# Fitting a nanobody to Leptospira LA_1736

A phenylalanine on a β-strand, with charged residues nearby, marks the site considered here on UPF0235 protein LA_1736 from Leptospira interrogans serogroup Icterohaemorrhagiae serovar Lai. The binder is a nanobody that meets this strand and a neighboring helix with its CDR loops. All structures and outcomes here are predictions, with no measurements behind them.

Target sequence: MKFTVYVKPNSKKVFFRKEEDGVLTIAVREPALEGKANEAVIESISKEMKVPKSKIRILSGQKNKKKIIEIDL

Starting nanobody: EVQLVESGGGLVQPGGSLRLSCAASGFTISDWWMSWVRQAPGKGLEWIGRINLAGNTDYNPSLKSLVTISRDNSKNTLYLQMNSLRAEDTATYYCAKIRYFDSGSNPLDGIDYWGQGTTVTVSS

Predicted structure:
Amino acid sequence: MKFTVYVKPNSKKVFFRKEEDGVLTIAVREPALEGKANEAVIESISKEMKVPKSKIRILSGQKNKKKIIEIDL
Amino acid sequence: EVQLVESGGGLVQPGGSLRLSCAASGFTISDWWMSWVRQAPGKGLEWIGRINLAGNTDYNPSLKSLVTISRDNSKNTLYLQMNSLRAEDTATYYCAKIRYFDSGSNPLDGIDYWGQGTTVTVSS
């Protein structure tokens, strides 16, 4: 299943949010540098949804705040 | 027209077990985040837990040892298994479709639909 994910890097408030339209907004403490925020986003999805990281793929937007992420459900 | 119909409530003795059902129509239950909530007589709503699209669950920490949420996608039905029931578990139980949630917010926020409820009475 594919999700549109907006990432807020360098956030003091860490959260996982499901929006009304099915978009995910994920705030992480990590910076948008060297894939650190991307790794934290995958960890956030894995923790919140209790899905192994191997089932979570960033399909597009590796360098953008807006990402398309596939989660094998 | 989205409908949620709870059933399986009734009178049960302390220490007993009960499984509640929530039959969903007008949508596919596995495409949504779903929740159970309850309301004891004269009290506010209490969040029990939720089930995500992957079928994984999160619970109110105070209830986690007493309840299990599950679903049967082939029947489009959500379940609440309750064990070791106490008089304080007497309540009307509702299933709900989650429109919105934030992991840092009140889990009752953003719940869109409530069924009519099913009443559980725990008494000797």

Numbering runs sequentially along each chain rather than following an antibody scheme. Each candidate makes substitutions in the template, meaning the best nanobody so far.

## 1. A54D

Ala54 in CDR2 lightly brushes the target's Met49, Val51 and Leu73. With aspartate there, the candidate is predicted to bind far worse. No reliable pose emerges, probably because a carboxylate is costly to bury among hydrophobic side chains. The starting design remains the template.

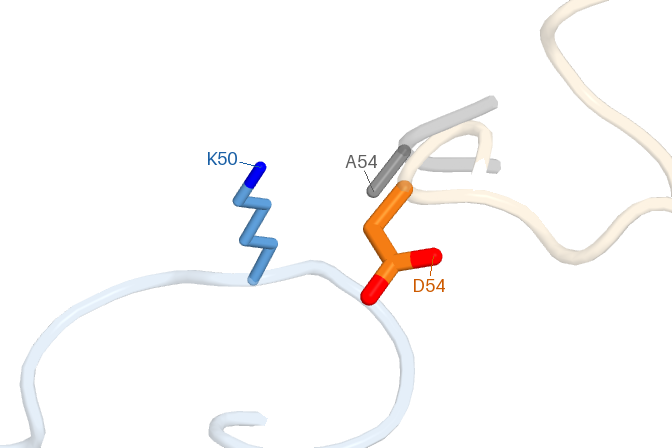
A54D near target Lys50, with the old binder overlaid on the new pose, the old side chain gray, the new one orange and the target blue. Each close-up shows one of several predicted models, with close polar atoms joined by dashes; some don't hold up in repeat predictions, and the text doesn't count them.

## 2. Y100V

Tyr100 in CDR3 rests against target Glu19. Predicted binding is stronger with valine, and this candidate becomes the template.

Val100 lies against target Arg17 and the pose shifts. The binder's Asp31 and Trp32 reach target Lys18, its Trp33 moves from Lys18 to Leu24, and its Arg50 loses a salt bridge to Glu48. The smaller side chain may let the loops settle more comfortably along the strand.

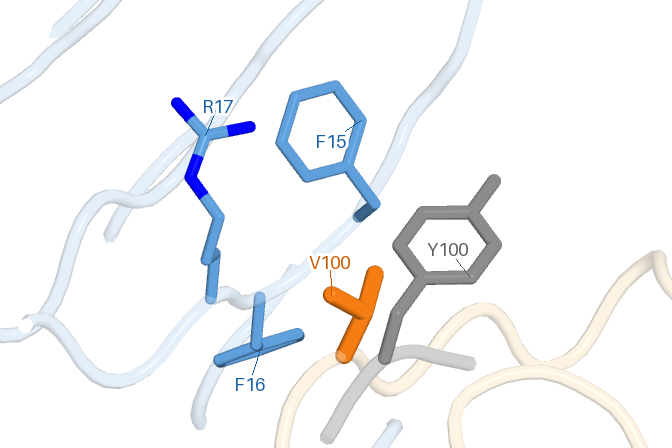
Y100V beside target Phe15, Phe16 and Arg17, with the old binder overlaid.

## 3. S103K

In the template, Ser103 of CDR3 hydrogen-bonds to target Glu48. Lysine is computed to be strongly unfavorable and is dropped. Although it could in principle pair with the glutamate, the model finds no convincing placement for the nanobody. The position may lack room for a long side chain.

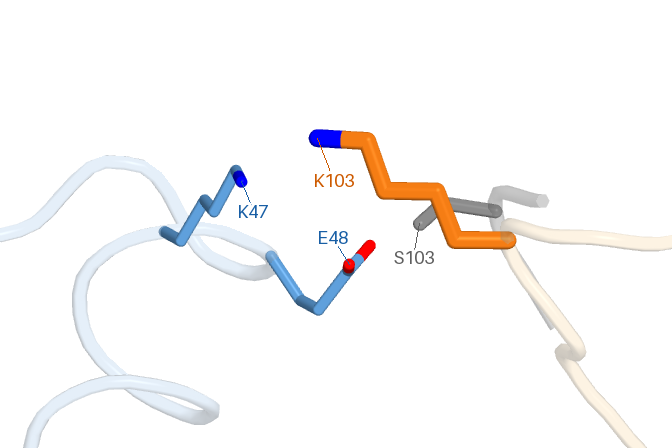
S103K with target Lys47 and Glu48.

## 4. W33F

Trp33 in CDR1 nestles against the target's Phe16, Leu24 and Met49. The phenylalanine candidate is much less likely to bind, by the model, so tryptophan stays. The pose is too uncertain to read contacts from, but a single ring plausibly cannot span the patch that the indole covers.

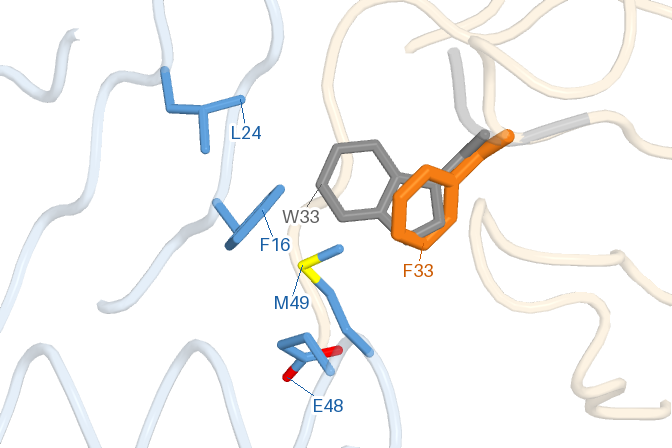
W33F among target Phe16, Leu24, Glu48 and Met49.

## 5. N52L and F101W

Asn52 in CDR2 touches target Met49 and hydrogen-bonds to its backbone. Phe101 in CDR3 contacts target Phe16 and Glu48, pairing backbones with Phe16. Predicted binding is about the same after both substitutions, and the template is kept.

Leu52 still touches Met49 but loses the hydrogen bond. In a shifted pose, Trp101 hydrogen-bonds to Glu48 and pairs backbones with target Lys18, while binder Arg50 regains its salt bridge. Gains and losses may cancel.

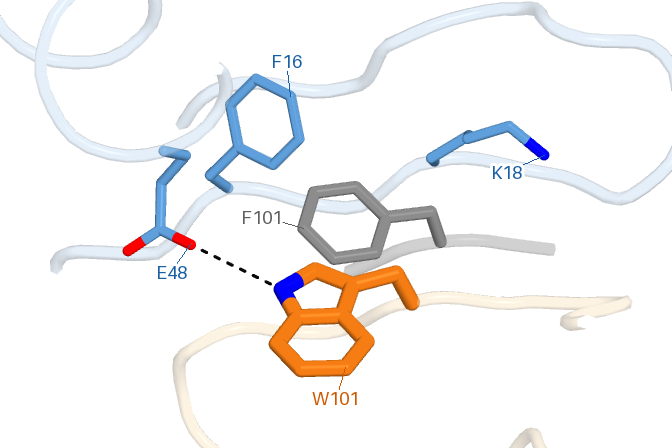
F101W with target Phe16, Lys18 and Glu48, with the old binder overlaid.

## 6. V100L and F101Y

The binder's Val100 leans on target Arg17, and its Phe101 on Phe16 and Glu48. This candidate is predicted to bind worse and is set aside.

Leu100 contacts target Glu19, as the original tyrosine does. Tyr101 hydrogen-bonds to Glu48, and its backbone partner changes from Phe16 to Lys18. Leaving Arg17 may be part of the cost, though the two substitutions cannot be judged separately.

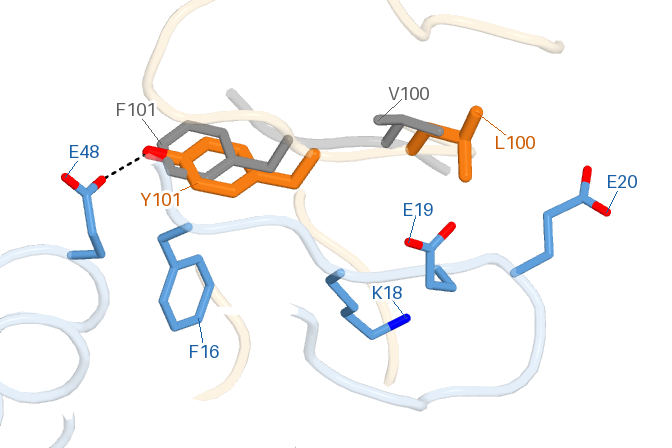
V100L and F101Y near target Phe16, Lys18, Glu19 and Glu48, with the old binder overlaid.

## 7. L53M and S103N

Leu53 in CDR2 sits against target Phe3 and Met49, while binder Ser103 hydrogen-bonds to Glu48. Predicted binding is far weaker, and the template stands. With no dependable pose, contacts cannot explain the result. Crowding at position 103 would fit the lysine candidate too, but the methionine could equally be responsible.

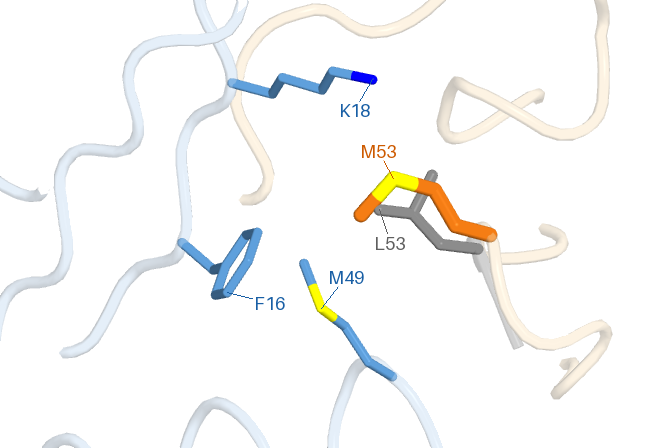
L53M near target Phe16, Lys18 and Met49, with the old binder overlaid.

## 8. V100E and F101I

In CDR3, Val100 touches target Arg17, and Phe101 touches target Phe16 and Glu48. The candidate is predicted to bind far better and becomes the template.

Glu100 forms a salt bridge with Arg17 and also lies against target Phe15. Ile101 keeps only the backbone hydrogen bond to Phe16. Target Glu48 loses its bond to binder Ser103 but gains a hydrogen bond from Trp33 and a salt bridge with Arg50. Better charge pairing and the rearrangement around Glu48 may both help, though neither substitution is tested alone.

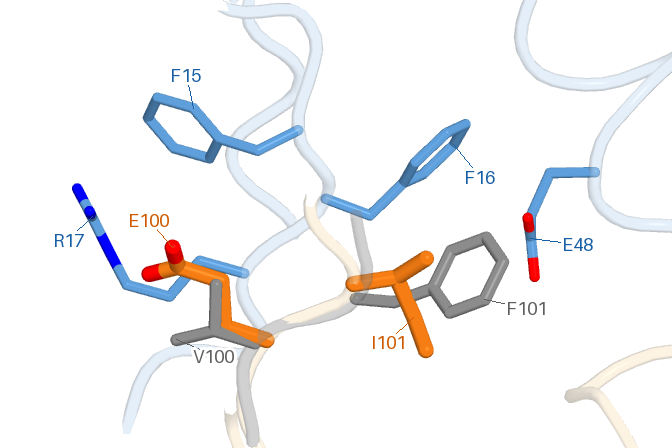
V100E and F101I with target Phe15, Phe16, Arg17 and Glu48.

## 9. D102W

Asp102 in CDR3 forms a salt bridge with target Lys13. Tryptophan is computed to be unfavorable, so aspartate is retained. The indole lies against target Lys13 and Phe15, while binder Trp33 loses touch with Met49. The added nonpolar contact apparently does not repay the loss of the charge pair and the disturbance elsewhere.

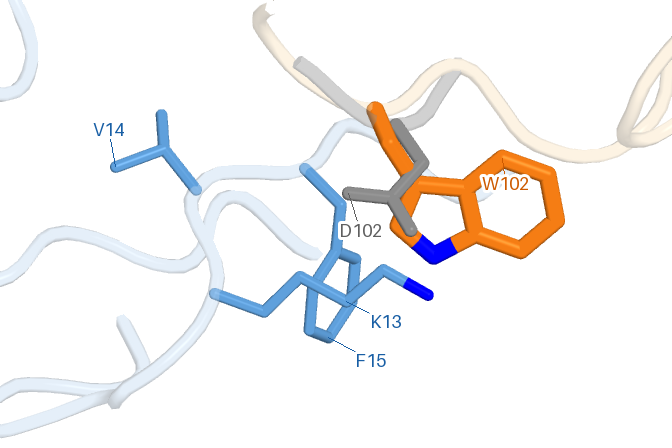
D102W beside target Lys13, Val14 and Phe15.

## 10. N52V and D102E

Binder Asn52 now hydrogen-bonds to the backbone of both target Glu48 and Met49, and binder Asp102 pairs with Lys13. Together the substitutions make predicted binding much weaker, and neither is kept.

Glu102 preserves the salt bridge. Val52 touches Met49 without the hydrogen bonds, and binder Trp33 lets go of target Leu24 and Glu48. Since leucine at position 52 is tolerated alongside F101W, losing asparagine may not be the whole explanation. Valine's branching or glutamate's extra length could also unsettle the fit.

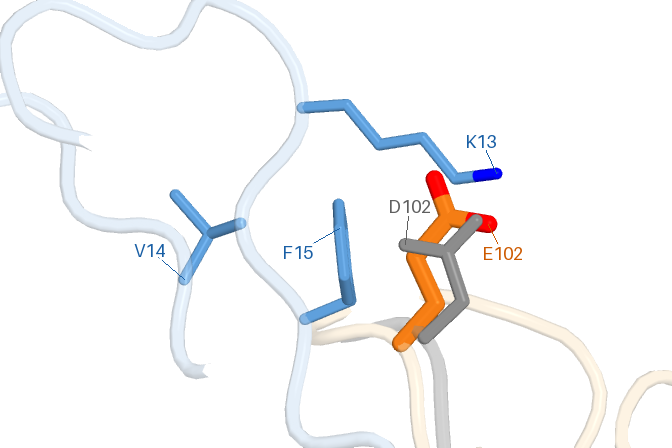
D102E beside target Lys13, Val14 and Phe15.

## 11. A54V

Ala54 in CDR2 makes only glancing contact with the target's Met1, Met49, Val51 and Leu73. With valine, the nanobody is more likely to bind, by the model, and the substitution enters the template.

Val54 fits against target Met1, Phe3, Met49 and Leu73, and its neighbor Leu53 gains contact with target Leu24. The added methyl groups seem to fill spare hydrophobic space, which also fits the poor outcome with aspartate here.

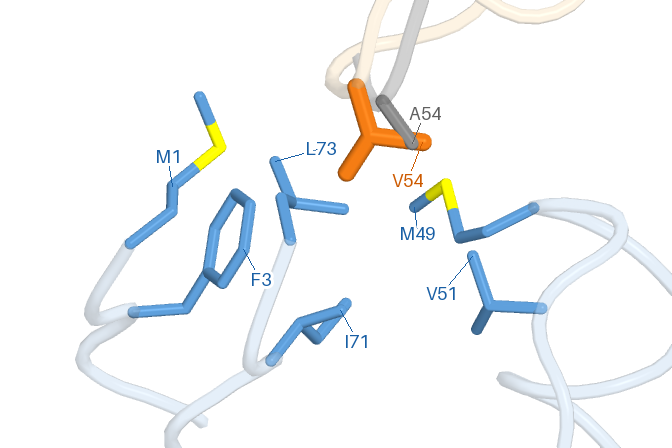
A54V among target Met1, Phe3, Met49, Val51, Ile71 and Leu73.

## 12. D58W

Asp58 in CDR2 lies against target Lys50 and forms a salt bridge with it. Tryptophan leaves predicted binding essentially unchanged, so the template keeps aspartate. Trp58 covers target Lys50 and Glu48 and hydrogen-bonds to the Glu48 backbone. These contacts may roughly replace the salt bridge.

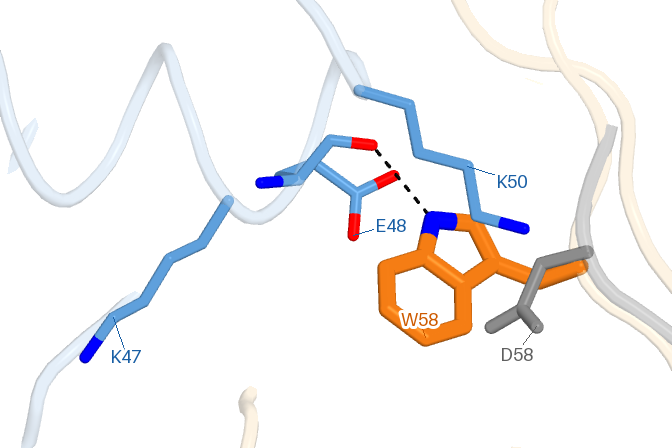
D58W with target Lys47, Glu48 and Lys50.

## 13. N56E and T57Q

In CDR2, Asn56 hydrogen-bonds to the backbone of target Met49 and Lys50, while Thr57 bonds to Lys50 through its own backbone. The pair of substitutions is computed to be unfavorable and is not carried forward.

Gln57 retains its backbone bond, but Glu56 merely rests on Lys50, forming no salt bridge. The binder's Trp33 and Asn52 also lose interactions with Met49. A likely cause is that glutamate cannot donate hydrogen bonds as asparagine does, although Gln57 may contribute.

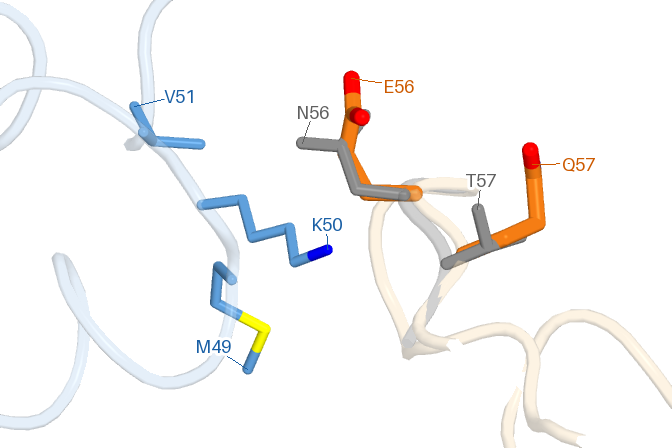
N56E and T57Q with target Met49, Lys50 and Val51.

## 14. W33K and R50D

Binder Trp33 contacts target Phe16, Leu24, Glu48 and Met49 and hydrogen-bonds to Glu48, which also pairs with Arg50 of CDR2. This candidate is predicted to bind far worse, leaving the template as it is.

Lys33 forms a salt bridge with Glu48 but gives up the hydrophobic contacts, and Asp50 finds no lasting partner. Binder Leu53 also loses target Phe3 and Leu24. A relocated charge pair probably cannot replace the indole's broad surface, in keeping with W33F.

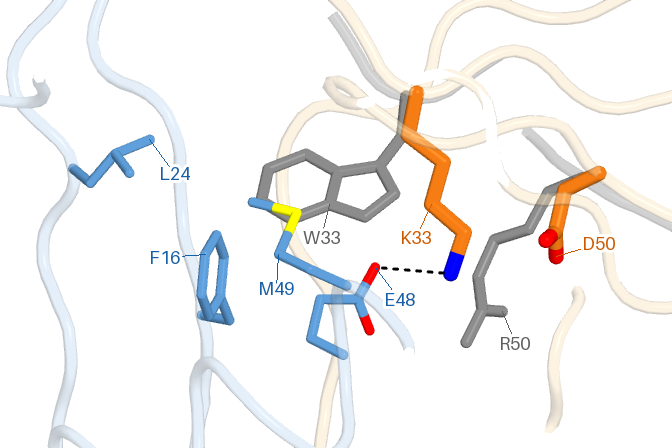
W33K and R50D with target Phe16, Leu24, Glu48 and Met49.

## The resulting design

The best design is candidate 11, which carries A54V, Y100E and F101I relative to the start. It is predicted to bind far better than the starting nanobody, and its interface is modelled with confidence.

Final sequence: EVQLVESGGGLVQPGGSLRLSCAASGFTISDWWMSWVRQAPGKGLEWIGRINLVGNTDYNPSLKSLVTISRDNSKNTLYLQMNSLRAEDTATYYCAKIREIDSGSNPLDGIDYWGQGTTVTVSS

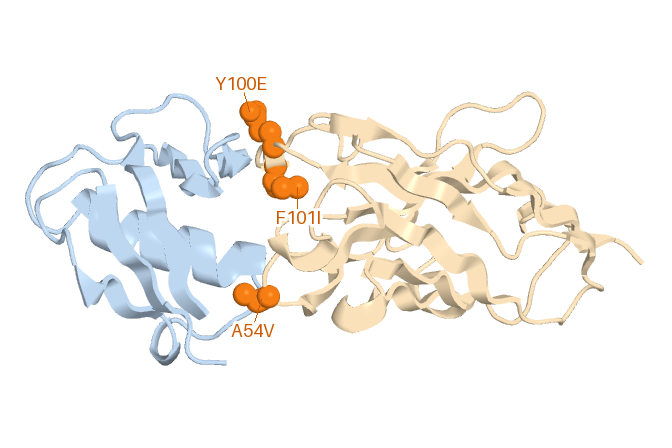
The whole final complex, with the target pale blue, the binder pale orange and the side chains changed by A54V, Y100E and F101I as orange spheres.

## What this target wants from a binder

The predictions favor close hydrophobic coverage around target Met49. Binder Trp33 spans the Phe16 and Leu24 side, while Leu53 and Val54 extend toward the target's Phe3, Met1 and Leu73. Position 33 appears to need a large aromatic side chain, and position 54 a compact nonpolar one.

At the end of the target's helix, the favored design uses Asn52 and Asn56 to hydrogen-bond to backbone, and Arg50 to pair with target Glu48. Binder position 58 accepts either aspartate or tryptophan.

Along the strand, the predictions favor an acidic CDR3, with Glu100 facing target Arg17 and Asp102 facing target Lys13. The binder's Ile101 and Ser103 pair backbones with Phe16 and Val14, and position 101 need not be aromatic alongside Glu100.

The predictions argue against shrinking binder Trp33, or placing aspartate at 54, tryptophan at 102 or lysine at 103. More tentatively, since the evidence comes from paired substitutions, they also discourage valine at 52 and glutamate at 56, neither of which can make asparagine's bonds to the target backbone.